# Mutating a nanobody against a Burkholderiales DUF3297 protein

The nanobody covered a surface of a DUF3297 family protein from Burkholderiales where hydrophobic and acidic strand residues met a helical phenylalanine and several loops. All structures and binding effects here came from computation, and none was measured in an experiment.

Target sequence: MNDTTPATPPTERPALPDRLSTDPRSPYHVAAVFEHAIGIRLNGKERFDVEEYCLSEGWVKVPSGKTLDRKGQPLLIQLKGKVEAFYR

Starting nanobody: QVQLQESGGGLVQAGGSLRLSCAASGSVSGIESMGWYRQAPGKQRELVAVISSGGTNYADSVKGRFTISRDNAKNTVYLQMDSLRPEDTAVYYCNAKLRGISRQQYWGQGTQVTVSS

The two are predicted to dock like this:
């Protein structure tokens, strides 16, 4: 017997995952979240170059900015810190 | 951060040609697409052309007259504008969209194109 606990309305936006990659070949790519504008902070400062994050492990991956492969794709580096992800 | 600098605008007679350039600097390796928008006085900014890894796309009003291209070594996008008409008169803005999670966009300051009859 269920009581009449108020149901939370369905959300149109899925919860942002613990780990997210912009790379569609990654197992951490979740297409539905990219239908919305996403912000990322590292240690309280917003970054716009984050290609992957993990909240629980506390890191982001960003382009190095100094090294490109032959295809012009950046090498990514991991920066550790307090990571926050949010919808705008 | 990405900075965009447009150049190549100016005054040209109808039927003439101009070539716009947009040089990208900063964190350019993350750019997914670059393109051109234009805004005439009192009008909304509109897409002109965009280039990405998936190809090119043009506004119907410029197809067959304008050509977008990209020089990856120079991180520069070009808009070749041929058979110009007075209605092409506008400020032309370069745009870059990043591939990162935030899908961040950047805009240039704009370059004026004026087409006289």
């Amino acid at each position: 017997m269920n009581d009449t606990t108020p149901a939370t309305p369905p959300t149109e936006r899925p919860a942002l995952p613990d780990r997210l990659s912009t790379d569609p070949r990654s197992p951490y790519h979740v297409a539905a979240v990219f239908e919305h504008a996403i912000g990322i902070r590292l240690n309280g400062k917003e970054r716009f170059d984050v290609e992957e994050y993990c909240l629980s492990e506390g890191w982001v991956k960003v382009p190095s900015g100094k090294t490109l492969d032959r295809k012009g794709q950046p090498l990514l580096i991991q920066l550790k810190g307090k990571v926050e992800a949010f919808y705008r | 951060q990405v900075q965009l600098q447009e150049s190549g605008g100016g005054l040209v007679q109808a039927g003439g040609s101009l070539r716009l350039s947009c040089a990208a600097s900063g964190s350019v390796s993350g750019i997914e697409s670059m393109g051109w928008y234009r805004q005439a006085p009192g009008k909304q900014r509109e897409l002109v052309a965009v280039i990405s890894s998936g190809g090119t796309n043009y506004a119907d009003s410029v197809k067959g007259r304008f050509t977008i291209s990209r020089d990856n070594a120079k991180n520069t996008v070009y808009l070749q504008m041929d058979s110009l008409r007075p209605e092409d008169t506008a400020v032309y803005y370069c745009n870059a969209k990043l591939r990162g999670i935030s899908r961040q966009q950047y805009w240039g300051q704009g370059t004026q194109v004026t087409v006289s009859s």

The starting design bound in the model mainly through its third complementarity-determining loop (CDR3) and served as the first reference, meaning the best design so far. Residues are the nanobody's unless identified as the target's.

## Round 1: V28->I/N57->D/L98->P

V28 (CDR1) and N57 (CDR2) had no steady contacts, while L98 (CDR3) grazed target F48. Predicted affinity fell, and no reliable pose emerged. Proline may have distorted the base of CDR3, although its effect was not isolated.

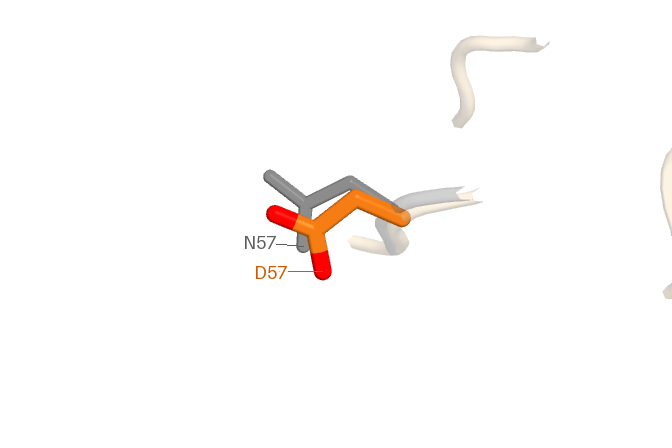
N57->D overlaid on the earlier pose, with the old side chain gray, the new one orange and no target residues (blue elsewhere) close enough to draw. These views use one predicted model apiece and draw its polar contacts as dashes; the text follows the consensus of the predictions, so the two can differ.

## Round 2: S102->G/R103->K/Q104->E

In CDR3, S102 hydrogen-bonded to the backbone of target F48, and Q104 lay against that residue. R103 hydrogen-bonded to target T22 and contacted target F34. Computed binding went down sharply, leaving the placement uncertain. Glycine may have loosened the loop, and lysine retained arginine's charge without its flat guanidinium group.

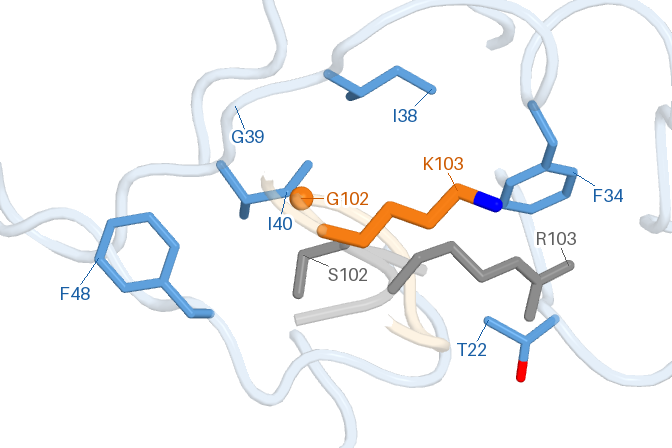
R103->K and S102->G with target T22, F34 and F48.

## Round 3: R99->K/I101->W/S102->M

R99 formed a salt bridge with target E51, and S102 bonded to target F48. I101 nestled among target L20, F34, I38, I40, E51, E52 and Y53, sharing a backbone hydrogen bond with target V50. The combination was predicted to be very harmful. No convincing complex formed, plausibly because tryptophan overfilled the isoleucine's pocket.

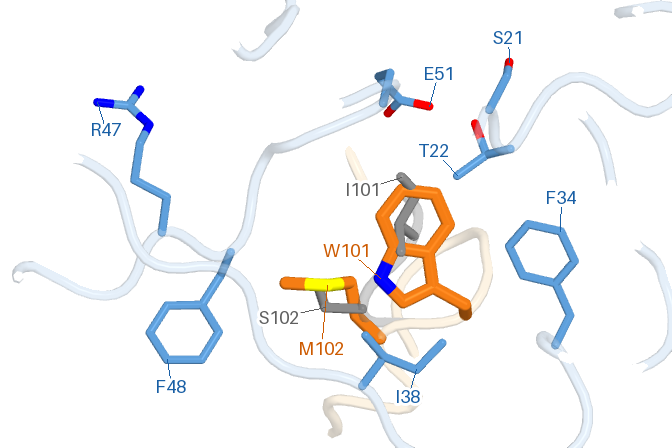
I101->W and S102->M with target F34, I38 and F48.

## Round 4: G100->R/S102->Y/Q104->D

G100 brushed target T22 and V50, while S102 and Q104 engaged target F48. The modelled interaction got much weaker and lacked a dependable geometry. Two bulky side chains flanking I101 may have kept it from seating.

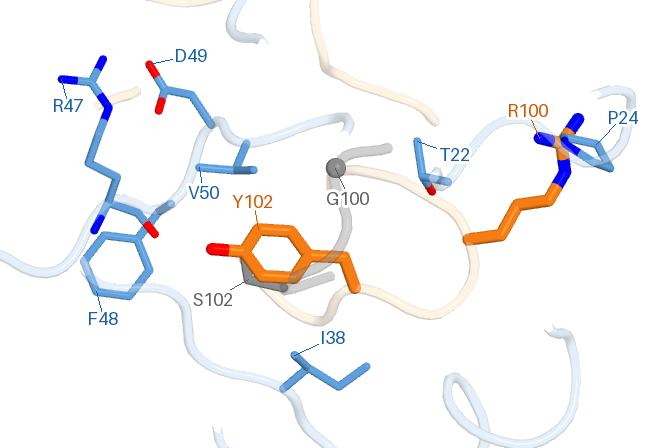
G100->R and S102->Y overlaid on the earlier pose, with target T22, F48 and V50.

## Round 5: S29->R/G30->N/S102->D

In CDR1, S29 lightly touched target P63 and P74, and G30 had no steady partner; S102 bonded to target F48. Predicted affinity fell steeply, with new contacts unresolved. Aspartate's charge may have been costly beside a largely hydrophobic patch.

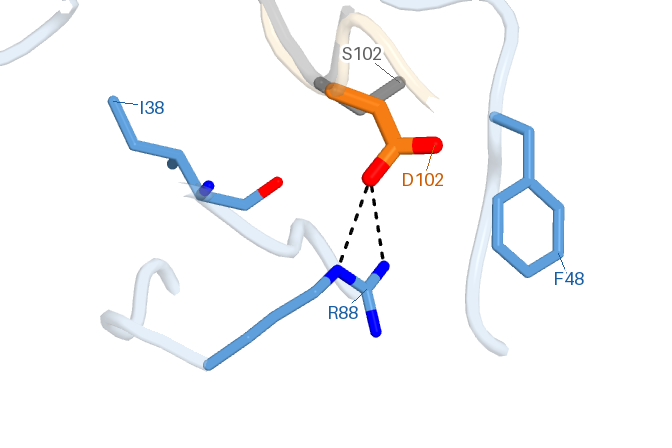
S102->D with target I38, F48 and R88.

## Round 6: S29->M/R103->W

S29 skimmed target P63 and P74, and R103 engaged target T22 and F34. The pair was computed to be unfavorable. The variant could not be placed reliably, but tryptophan may have lacked arginine's flexible, polar reach.

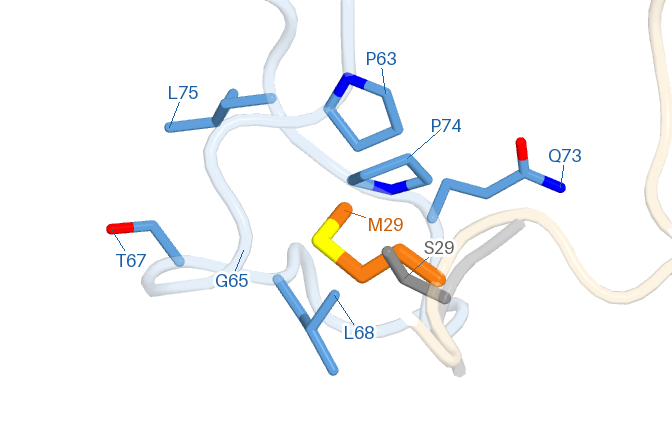
S29->M overlaid on the earlier pose, with target P63, L68 and P74.

## Round 7: G30->L/Y106->R

G30 made no steady contact, and Y106 in CDR3 grazed target F48. Computed binding went up, and this variant became the reference. L30 lightly touched target P63, R106 had no steady partner, and S102 lost its hydrogen bond while remaining against target F48. Leucine may have offered a hydrophobic foothold, though so slight a contact explained little.

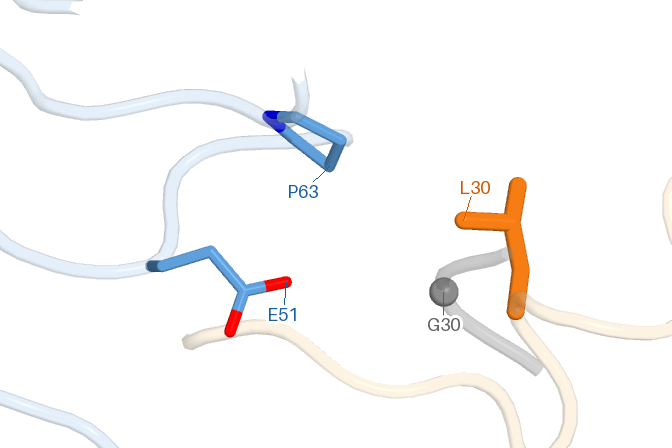
G30->L with target E51 and P63.

## Round 8: S102->Y/R103->Q/Q104->M

S102 and Q104 rested on target F48, while R103 met target T22 and F34. These mutations were computed to be strongly unfavorable and yielded no trustworthy pose. Crowding by tyrosine and loss of the arginine were both plausible causes.

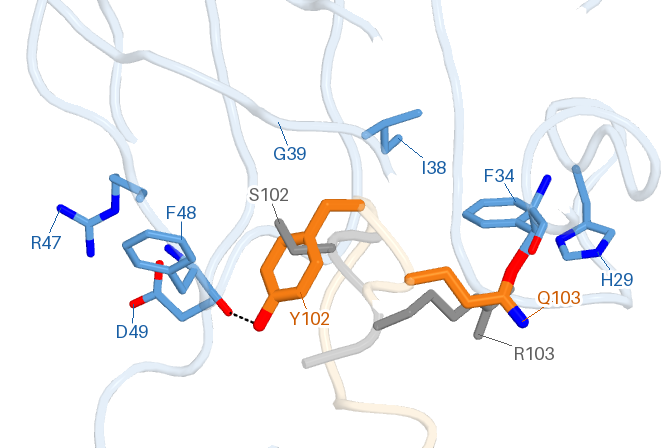
S102->Y and R103->Q with target F34, I38 and F48.

## Round 9: S27->G/R99->P

S27 in CDR1 had no steady contact, whereas R99 paired with target E51 and lay against target P74. Predicted affinity dropped far below the reference, and the binding mode became unclear. Proline could not supply the salt bridge and may also have strained CDR3.

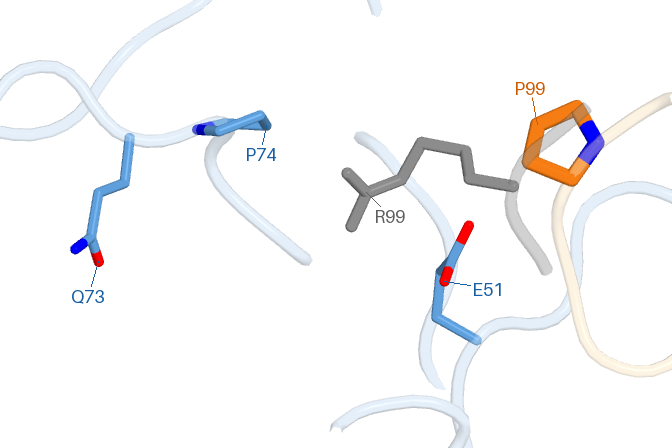
R99->P with target E51, Q73 and P74.

## Round 10: S29->D/R99->Y/Q104->W

S29 brushed target L68 and P74, R99 held target E51, and Q104 contacted target F48. The modelled interaction weakened greatly, without a settled pose. Losing the positive charge opposite target E51 probably contributed.

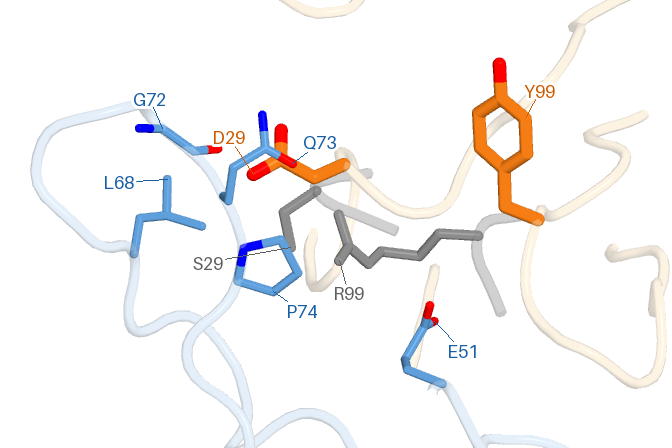
R99->Y and S29->D with target E51, L68 and P74.

## Round 11: S29->I/I101->V/R103->S

S29 grazed target L68 and P74, I101 occupied the hydrophobic pocket, and R103 reached target T22 and F34. Computed binding went down markedly, and contacts could not be assigned. Valine may have underfilled the pocket, while serine was probably too short to replace arginine.

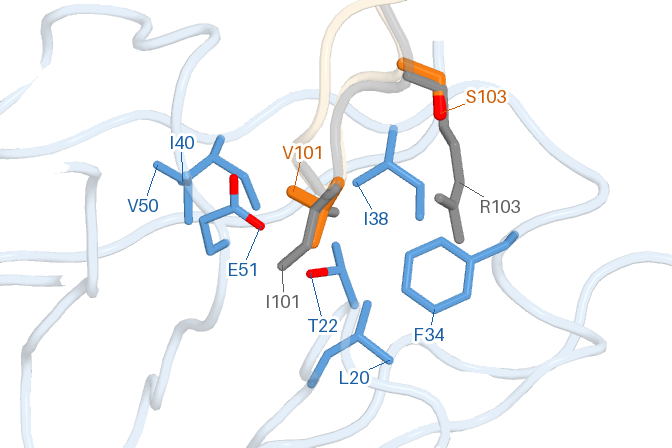
I101->V and R103->S with target L20, T22, F34 and I38.

## Round 12: S29->D/Q104->E

S29 sat at the edge of target L68 and P74, and Q104 leaned on target F48. The two acidic substitutions were predicted to be harmful. D29 contacted target K66 and E104 stayed on target F48, but R99 lost its salt bridge to target E51 and R103 its hydrogen bond to target T22. Added negative charge near an acidic surface may have shifted the loop.

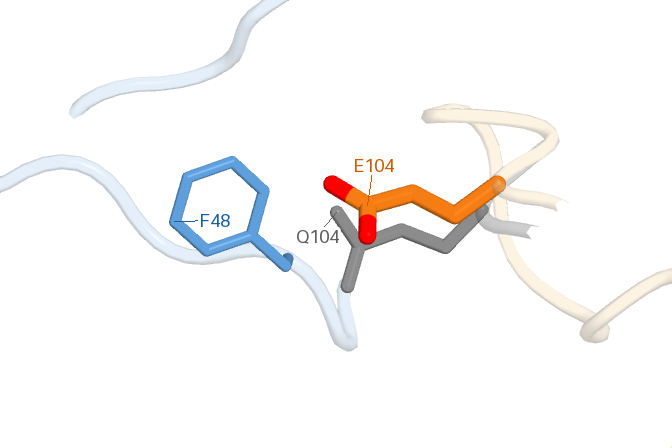
Q104->E with target F48.

## Round 13: V28->D/S102->T/Q105->E

V28 and CDR3's Q105 lacked steady contacts, while S102 rested against target F48. Predicted affinity rose, and all three mutations entered the reference. T102 both contacted target F48 and hydrogen-bonded to its backbone, and L30 now lay against target K66 and P74. D28 and E105 found no steady partners. Threonine's branch may have steadied CDR3, but no single mutation could be credited.

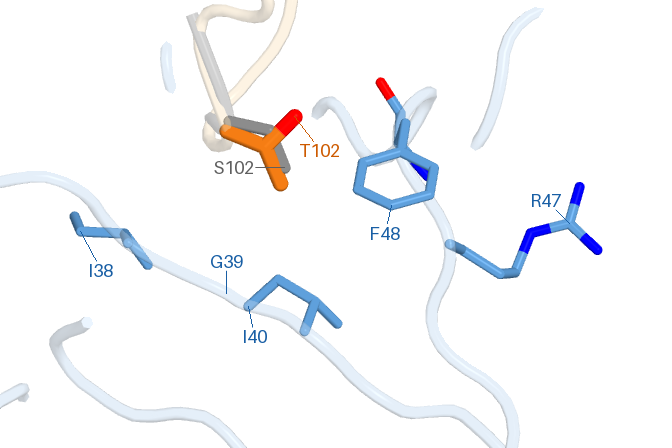
S102->T with target I38, I40 and F48.

## Round 14: S27->W/R103->F

The backbone of S27 now hydrogen-bonded to target K66, and R103 still engaged target T22 and F34. The modelled interaction got weaker. W27 leaned on target K66, whereas F103 made no steady contact, suggesting that a rigid ring could not reproduce arginine's reach.

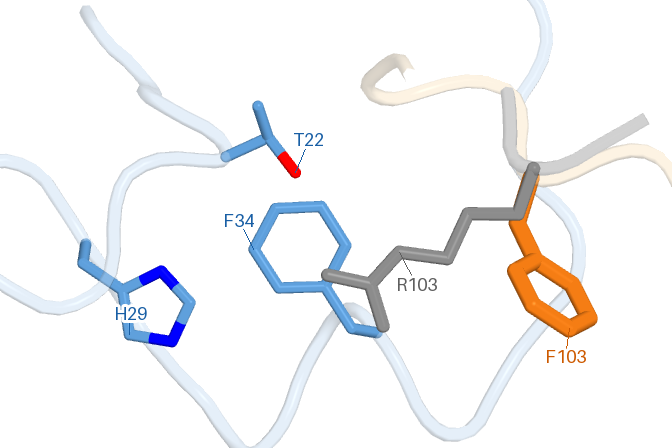
R103->F with target T22, H29 and F34.

## Round 15: R99->Q/I101->N/R103->F

R99 contacted target E51, Q73 and P74, I101 filled the pocket, and R103 met target T22 and F34. A large fall in predicted affinity followed, with no credible pose. Removing the salt bridge's charge and offering a polar amide to a hydrophobic pocket were both likely liabilities.

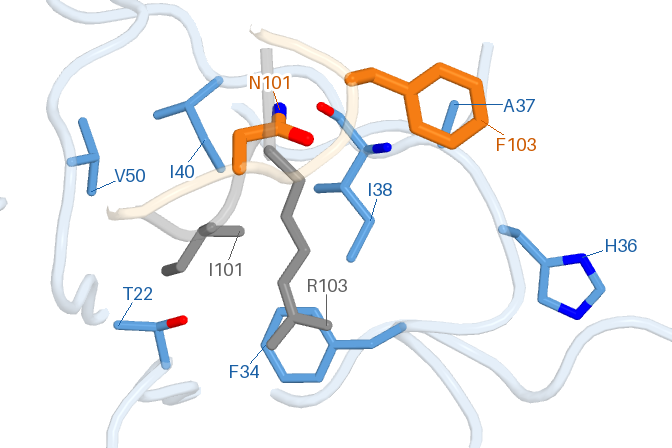
I101->N and R103->F overlaid on the earlier pose, with target T22, F34, I38 and V50.

## Round 16: S52->R/S53->T/R106->Y

Neither the two CDR2 serines nor R106 touched the target steadily. The set was computed to be favorable and became the reference, restoring the original Y106. The new side chains also lacked steady contacts. However, R99 gained a hydrogen bond to the backbone of target G72, and T102 gave up its contacts with target F48 while gaining one with target I38. Any benefit was presumably indirect, and the contacts did not reveal which mutation mattered.

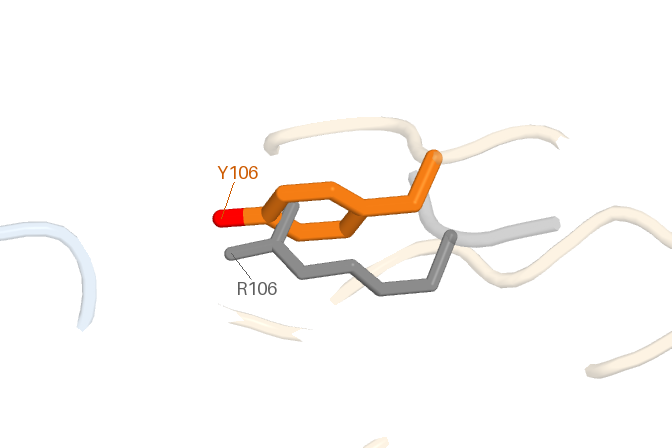
R106->Y, with no target residue close enough to draw.

## Round 17: S29->Y/I101->R/T102->I

S29 grazed target D49, I101 sat in its pocket, and T102 contacted target I38 and I40. Computed binding went down steeply. Although the pose was uncertain, a long, charged arginine probably suited the hydrophobic pocket poorly.

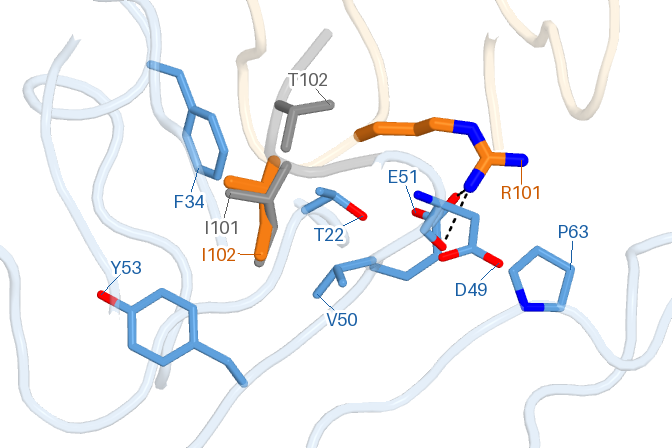
I101->R and T102->I with target F34, V50, E51 and Y53.

## Round 18: R99->Y/R103->W/Q104->Y

R99 engaged target E51, G72, Q73 and P74, while R103 and Q104 rested on target F34 and F48, respectively. The three aromatics were predicted to be severely harmful, and no well-defined complex resulted. Extra ring surface apparently could not replace the polar network around R99.

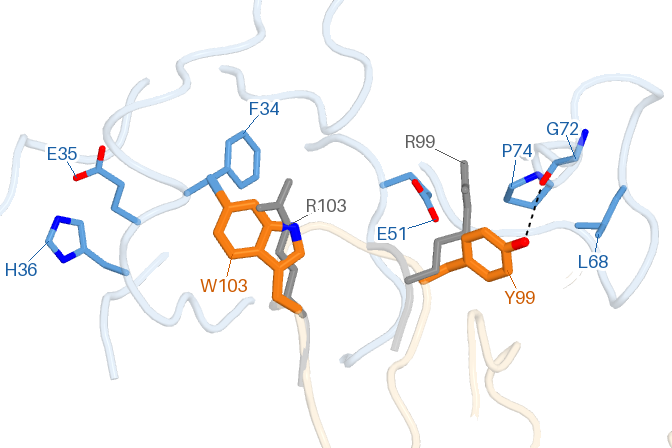
R99->Y and R103->W with target F34, E51, G72 and P74.

## The resulting design and the target's preferences

The best design came from round 16 and carried V28->D/G30->L/S52->R/S53->T/S102->T/Q105->E. Its predicted binding was far better than the start's, with moderate confidence in the modelled interface.

Final nanobody: QVQLQESGGGLVQAGGSLRLSCAASGSDSLIESMGWYRQAPGKQRELVAVIRTGGTNYADSVKGRFTISRDNAKNTVYLQMDSLRPEDTAVYYCNAKLRGITRQEYWGQGTQVTVSS

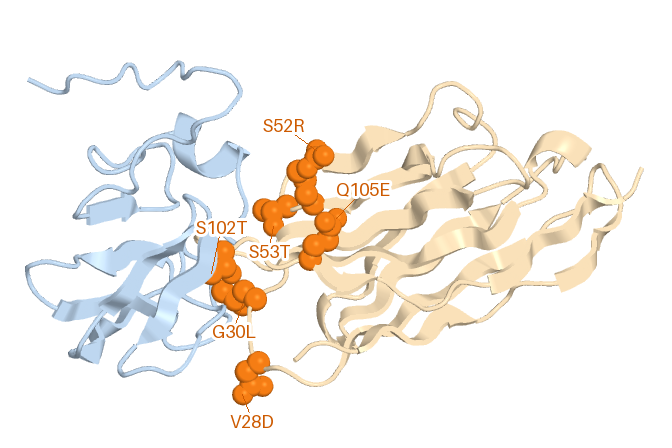
The final complex, with the target pale blue, the nanobody pale orange and side chains that differ from the start as orange spheres.

The predictions favored an interface carried by CDR3: isoleucine at 101 for the pocket around target L20, F34, I38 and I40, and arginine at 99 opposite target E51. Around these they favored glycine at 100, a small hydroxyl-bearing residue such as threonine at 102, arginine at 103 against target F34, and glutamine at 104 against target F48. In CDR1, hydrophobic L30 added contacts with target P63, K66 and P74. The hydrogen bond to target F48 appeared dispensable, since two improved designs lost it.

The predictions disfavored every variant that replaced R99, I101, R103 or Q104, put glycine, a bulky residue or a charge at 102, or introduced proline into CDR3. Because mutations always came in groups, these preferences were inferred from recurring patterns rather than isolated effects.